Side-chain requirements for a minibinder against a flavodoxin-like domain

The site examined here, on a flavodoxin-like domain-containing protein from Lactobacillaceae, posed a problem of mixed chemistry. Formed largely from loops, it placed aromatic and aliphatic side chains among serines, threonines, exposed backbone and a few charges. A binder had to cover the nonpolar surface while accommodating polar groups that would otherwise be bonded to water. All structures and binding outcomes reported here were computational predictions, and none came from an assay.

Target sequence: MNKSMIMYFSMSGTTRQAALDLQKQTTGQLFEIKAKVPYPKSYEDYVEVGKEQLDHNIEPELKEALPNLDAYDLIYLGFPTWWQQPPMIIHTVLNDAKLSGKMIVPFTTSMSTDIEASTKVIRSLTEKSDMKIEDGFRYDPTIRQFTGRTNLSDLI

Starting binder sequence: MESKKEIYERFKRQYKKLSAILKQYKEADEVENKEYVSKVLFKKLFERSQTLIELEKTGYLPKEKIKKLYDQVEEQKKQAEEIMLKFGIPNE

The two are predicted to dock like this:
């Protein structure tokens, strides 16, 4: 039996909805990624913090350590598409030694930007790791559906 | 109760209104409120896409026509993201 973990980061709730919809299809265990120093609540302010993190290569610390992953071979990693790539907090997650040897299936939320924009960054970041980065898929919030080349039935 | 034809008419109105909004933002040099732009574009894209899904379920139009409508919808999504990128608005 293949067990999966669904890790996600969400500010507006769109990626949280994608993670919940993925859980319905996979029965995976959910884990919300949160920053140790919370992002501001207002849209204008958290957008600015996110841009500053990207521009200065700042990887924010996590509020909570990643859970024990020994029972999970397959990790879904969900995030919004910020400026054509993953938010910098996703870099913090991907640097964690607990992900060593895991199969990582990214899923991103966007209205049309393909997940390849994000997986290029993820593969570059994890080039020296033994993580196996799958092609992943996109969640289109305007139709509330996953799209992409990775077939979910092939992963279950 | 809305008829199958009325659902199609609603889709066409939503599509046309969104096209006008996209044209307005495409021609604008700047915006005062980035959050408003993001919310308006998402709301209009969502409403129109939900109507197309509803219309498809009715069987009112041939599958070929439905496919063309999804292609048109996809083009509007691309235009909206280009506008958001132009104004420095992240995808949510």
């Amino acid at each position: 039996m293949n067990k999966s973990m669904i890790m996600y980061f969400s500010m507006s709730g769109t990626t949280r909805q994608a993670a919940l919809d993925l859980q319905k299809q996979t029965t995976g265990q959910l884990f919300e990624i949160k920053a140790k120093v919370p992002y501001p609540k207002s849209y204008e302010d958290y957008v600015e913090v996110g841009k500053e993190q990207l521009d200065h290569n700042i990887e924010p610390e996590l509020k909570e350590a990643l859970p024990n992953l020994d029972a999970y071979d397959l990790i879904y990693l969900g995030f919004p598409t910020w400026w054509q790539q993953p938010p910098m907090i996703i870099h913090t997650v991907l640097n964690d030694a607990k992900l060593s040897g895991k199969m990582i299936v990214p899923f991103t939320t966007s209205m049309s930007t393909d997940i390849e924009a994000s997986t290029k960054v993820i593969r570059s970041l994890t080039e020296k790791s033994d993580m196996k980065i799958e092609d992943g898929f996109r969640y289109d919030p305007t139709i509330r559906q996953f799209t992409g080349r990775t077939n979910l039935s092939d992963l279950i | 109760m809305e008829s199958k034809k009325e659902i199609y008419e609603r889709f066409k109105r939503q599509y046309k209104k969104l096209s006008a909004i996209l044209k307005q933002y495409k021609e604008a040099d700047e915006v005062e409120n980035k959050e408003y732009v993001s919310k308006v574009l998402f709301k209009k894209l969502f409403e129109r896409s939900q109507t197309l899904i509803e219309l498809e379920k009715t069987g009112y139009l041939p599958k070929e026509k439905i496919k063309k409508l999804y292609d048109q919808v996809e083009e509007q999504k691309k235009q909206a993201e280009e506008i958001m990128l132009k104004f420095g608005i992240p995808n949510e």

The 92-residue binder met the target through its second and third helices and its C-terminal loop. A script chose the mutations, and each variant was compared with the parent sequence, meaning the best design at that point.

The first variant changed serine 49 to asparagine in the binder's second helix, where the serine had rested against target Thr142. Given this mutation, the variant was expected to fall far short of the parent sequence in binding. No reliable model of the complex emerged, so the new contacts could not be described. One possible explanation was that the helix passed too close to Thr142 to admit a larger side chain.

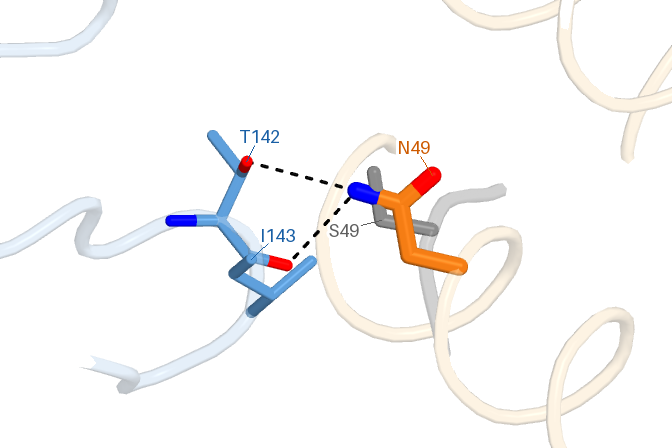
Serine 49 to asparagine near target Thr142 and Ile143, with the old side chain in gray, the new one in orange and target residues in blue. Throughout, dashed lines are the polar contacts of just the one model drawn; the text follows the consensus of the predictions, so the two can differ.

In the binder's C-terminal loop, mutation of asparagine 91 to aspartate replaced an amide that had packed against target Thr81 and Ser110. Predicted affinity went down, and the binder's placement became uncertain. Aspartate has nearly the same shape as asparagine, which suggested that the added negative charge, or the loss of a hydrogen-bond donor, was responsible.

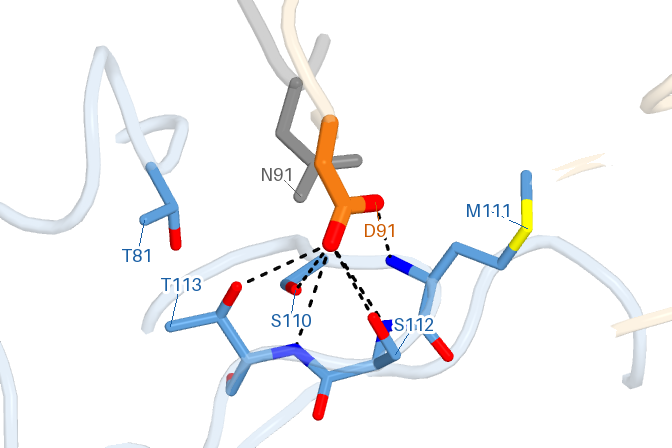
Asparagine 91 to aspartate, with target Thr81 and Ser110 to Thr113.

Binder Gln50, in the second helix, had formed a hydrogen bond to the backbone of target Thr142. For glutamine 50 to lysine, the computed outcome was strongly negative for binding, with no dependable bound arrangement. Lysine may have been unable to reproduce the geometry of the neutral amide, and its charge would be costly to shield from water.

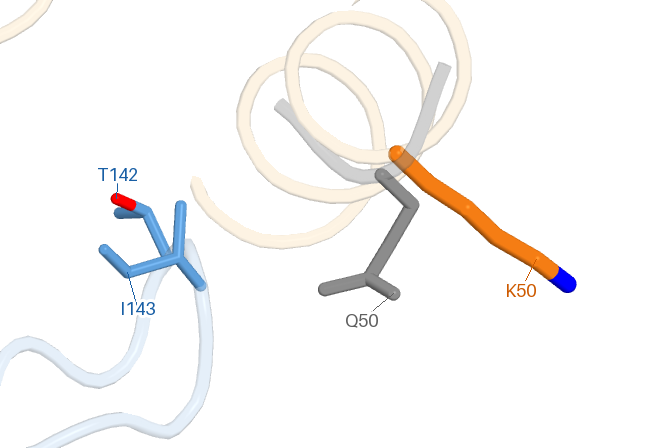
Glutamine 50 to lysine beside target Thr142 and Ile143.

The next variant changed lysine 77 to leucine in the binder's third helix. The lysine had lain against target Met111 and formed a salt bridge with target Asp140. This variant was expected to bind far less well than the parent sequence, and it could not be positioned with confidence. Leucine can cover a methionine but offers nothing to a carboxylate, so loss of the charge pair was a likely cause.

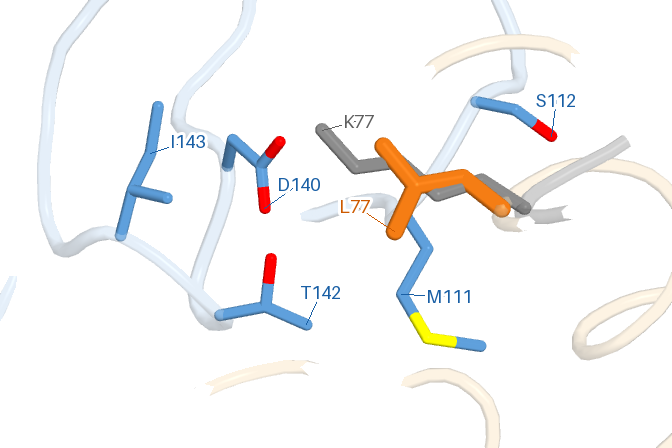
Lysine 77 to leucine, with target Met111, Asp140 and Thr142.

One turn along that helix, glutamate 81 to tryptophan replaced a residue that had packed against target Met111, Ser112 and Thr113, hydrogen bonding to their backbone and to both hydroxyls. Predicted affinity dropped sharply, and the model gave no trustworthy complex. A bulky indole probably could neither fit this polar stretch of loop nor accept the hydrogen bonds that the carboxylate had.

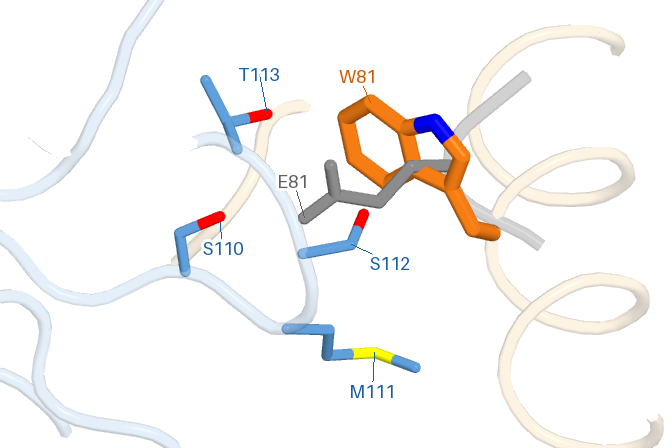
Glutamate 81 to tryptophan at the target loop from Ser110 to Thr113.

At the binder's C-terminus, Glu92 had touched target Ser12 and formed a hydrogen bond with it. Mutation of glutamate 92 to glutamine gave a computed outcome that was strongly positive for binding. Gln92 packed against target Ser12 and Thr14 and hydrogen bonded to Thr14, while its backbone bonded to target Thr109. Elsewhere, binder Phe42 reached target Met111, and binder Leu85 reached target Trp83 and Gln84. Binder Glu81 lost its contacts with Met111 and its packing on Ser112. The neutral amide plausibly let the tail settle into the site at a lower cost in shed water, with adjustments across the interface. This variant became the parent sequence.

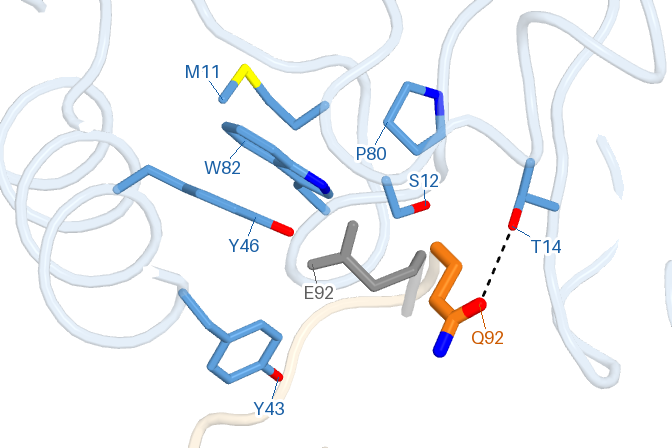
Glutamate 92 to glutamine, with target residues including Ser12, Thr14 and Trp82.

Lysine 77 to leucine was then tested in the Gln92 background, where the binder lysine still paired with target Asp140. The variant was expected to fall well below its parent in binding. Leu77 packed on target Met111, as did binder Glu81 and Met84, but the salt bridge was gone. Binder Leu85 also lost target Gln84, and the backbone of binder Gly88 lost a hydrogen bond to target Trp83. Extra coverage of the methionine apparently could not make up for these losses.

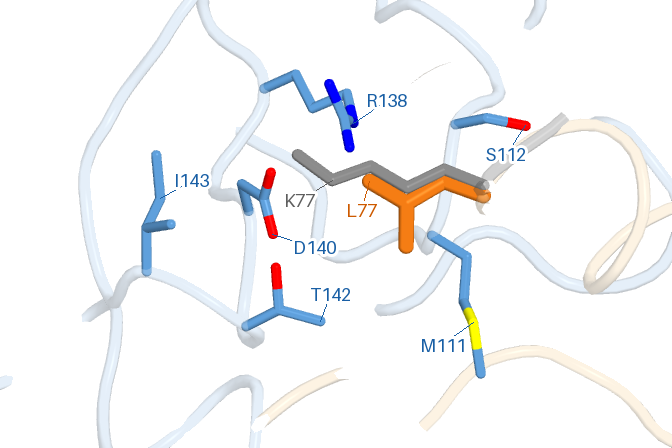
Lysine 77 to leucine in the Gln92 background, with target Met111, Arg138 and Asp140.

Another variant changed serine 49 to lysine, at the binder position that lay against target Thr142. Predicted affinity was much lower, and no bound geometry could be assigned with confidence. Together with the asparagine variant, this suggested a space too tight for larger residues, whether neutral or charged.

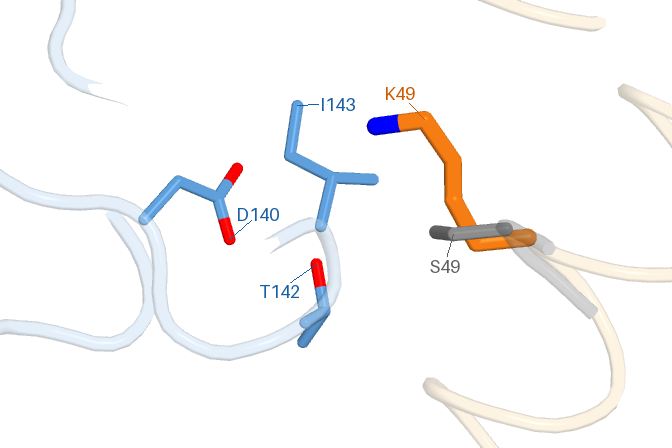
Serine 49 to lysine near target Asp140, Thr142 and Ile143.

In the binder's third helix, leucine 85 to isoleucine altered a side chain that had packed on target Trp83 and Gln84. The computed outcome was negative for binding. Ile85 kept the contact with Gln84 but lost Trp83, and the hydrogen bond from binder Gln92 moved from target Thr14 to Ser12. Isoleucine branches closer to the backbone than leucine, which probably left it the wrong shape to reach the indole.

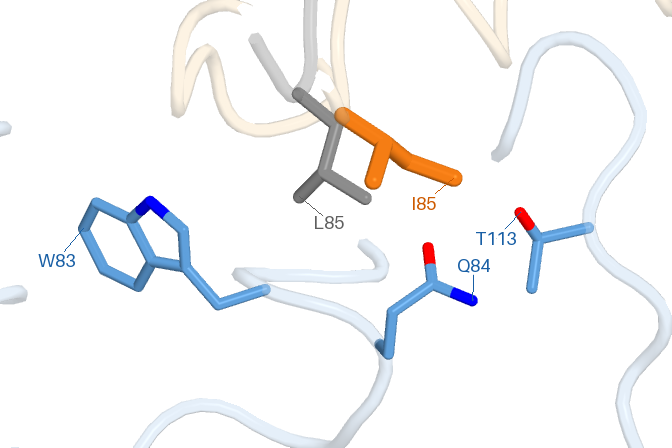
Leucine 85 to isoleucine, with target Trp83, Gln84 and Thr113.

Binder Lys78, also in the third helix, had only grazed target Ser112. Given lysine 78 to arginine, the variant was expected to bind about as well as the parent sequence. The arginine made the same marginal contact, consistent with a peripheral position at which either basic residue would serve. The lysine was retained.

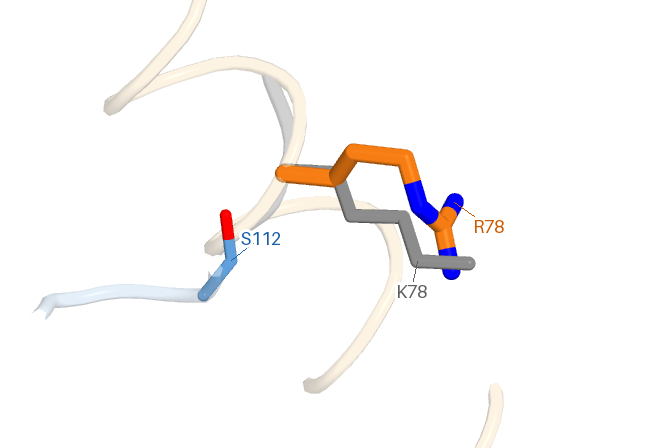
Lysine 78 to arginine beside target Ser112.

Mutation of isoleucine 89 to tryptophan enlarged a binder loop residue that had made only glancing contact with target Tyr43 and Trp83. Predicted affinity fell steeply, and the complex was not reliably modelled. The sparse original contacts did not explain so large an effect, although the indole may have crowded the target's aromatic residues or distorted the binder's tail.

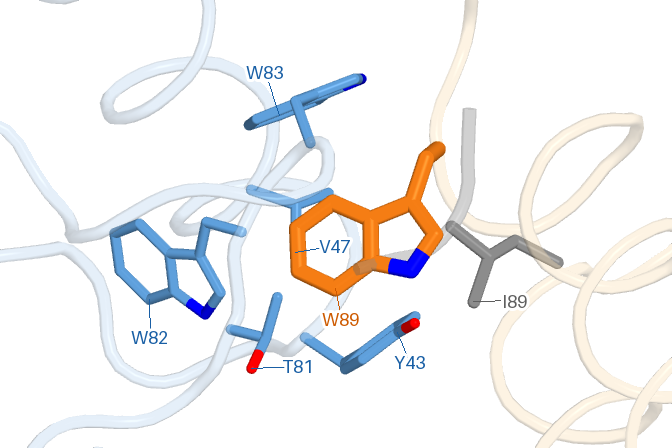
Isoleucine 89 to tryptophan near target Tyr43, Val47, Trp82 and Trp83.

Glutamate 81 to aspartate shortened the binder side chain that packed on target Thr113 and hydrogen bonded to the backbone and hydroxyls of Ser112 and Thr113. The computed effect on binding was unfavorable. Asp81 kept those hydrogen bonds and packed on Met111 and Ser112 instead. However, binder Leu85 lost target Trp83, and binder Asn91 lost a hydrogen bond to the backbone of target Thr81. The shorter carboxylate may have held its partners only by shifting the binder at the expense of other contacts.

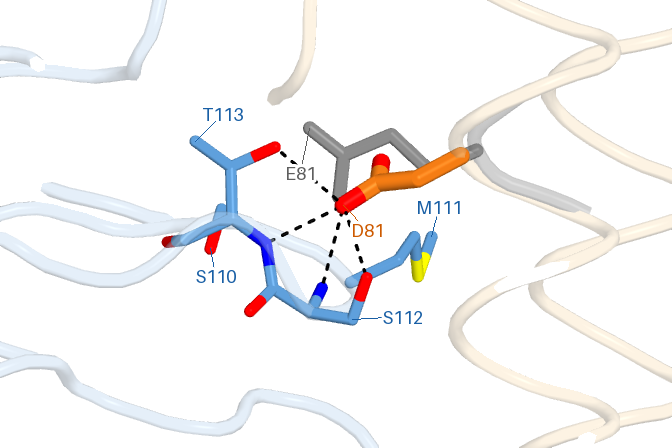
Glutamate 81 to aspartate at the target loop from Ser110 to Thr113.

The following variant changed lysine 77 to arginine, at the binder's salt bridge to target Asp140. It was expected to fall far short of the parent sequence in binding, and its position on the target was unresolved. Positive charge alone was evidently insufficient, perhaps because the broad guanidinium group did not fit where the slender lysine had.

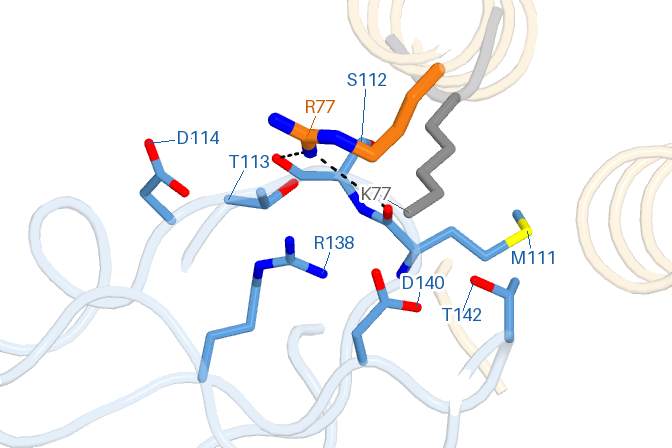
Lysine 77 to arginine, with target residues including Met111, Asp140 and Thr142.

Lysine 77 to tryptophan placed an aromatic ring at the same binder position opposite target Asp140. Predicted affinity was greatly reduced, again without a credible complex. Taken together, the leucine, arginine and tryptophan variants suggested that this position needed both the charge and the narrow, flexible shape of lysine.

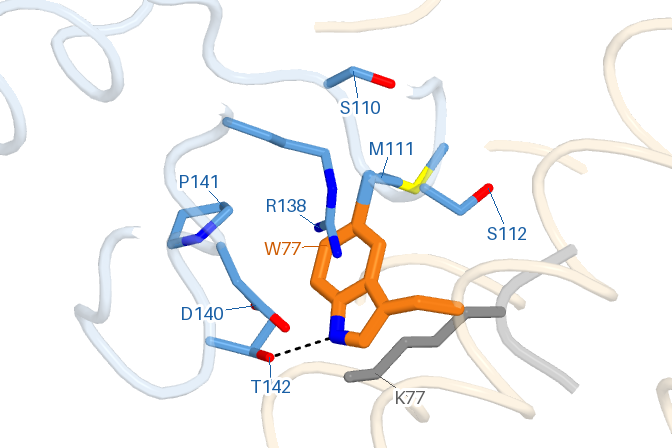
Lysine 77 to tryptophan, with target residues including Met111, Asp140 and Pro141.

Binder Glu74, in the third helix, had sat close to the like charge of target Asp140. For glutamate 74 to lysine, the computed outcome was negative for binding. Lys74 made no persistent contact with the target, so the apparent repulsion was removed without a salt bridge taking its place. The contacts did not account for the decline. Possibly the glutamate had helped to position binder Lys77, one helical turn away.

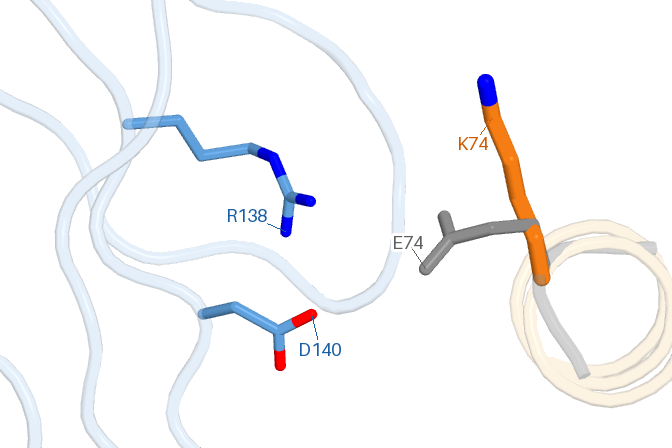
Glutamate 74 to lysine near target Arg138 and Asp140.

In the binder's second helix, phenylalanine 42 to tyrosine added a hydroxyl to a ring that had packed on target Met111, Pro141 and Thr142. The variant was expected to surpass the parent sequence in binding. Tyr42 stayed against Met111 and Pro141 but left Thr142. Binder Lys77 gained packing on Met111 and Thr142, and binder Ala80 also reached Met111. The hydroxyl showed no hydrogen bond to the target, so the benefit more likely arose from repacking around the methionine. This mutation was carried forward.

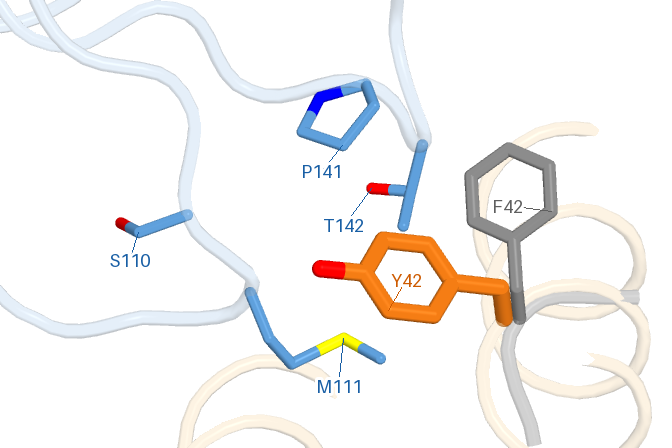
Phenylalanine 42 to tyrosine, with target Ser110, Met111, Pro141 and Thr142.

The best design overall combined glutamate 92 to glutamine with phenylalanine 42 to tyrosine. It was predicted to bind far better than the starting design, and its interface was modelled with confidence.

Final binder sequence: MESKKEIYERFKRQYKKLSAILKQYKEADEVENKEYVSKVLYKKLFERSQTLIELEKTGYLPKEKIKKLYDQVEEQKKQAEEIMLKFGIPNQ

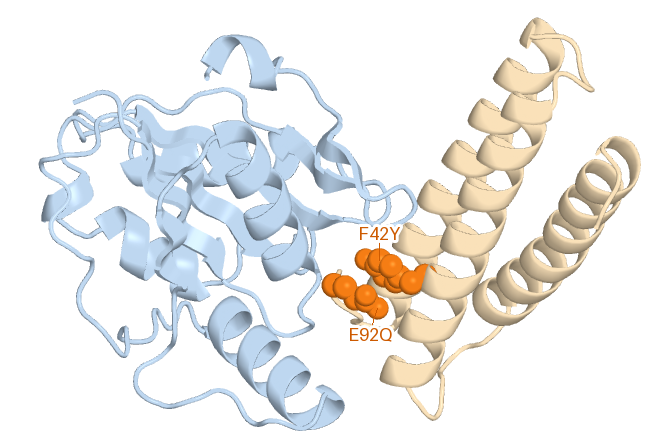
The whole final complex, with the target in pale blue, the binder in pale orange and the side chains that differ from the start, Tyr42 and Gln92, as orange spheres.

For this target, the predictions favored closely fitted polar side chains alongside nonpolar packing. On the binder's third helix, they favored lysine at 77 to pair with target Asp140, a full-length glutamate at 81 for the target's Ser112 and Thr113, and leucine at 85 against target Trp83. On the second helix, they favored tyrosine at 42 over target Met111 and Pro141, with a small serine at 49 and glutamine at 50 against target Thr142. In the tail, neutral amides were preferred at 91, beside target Thr81, and at 92, beside target Ser12 and Thr14. Binder Glu35, Leu45, Phe46, Ile53 and Pro90 added packing but were not varied, and position 78 tolerated either basic residue. The predictions argued against acidic side chains at 91 and 92, added bulk at 49, 81 or 89, lysine at 50 or 74, and trading the Lys77 salt bridge for hydrophobic contact.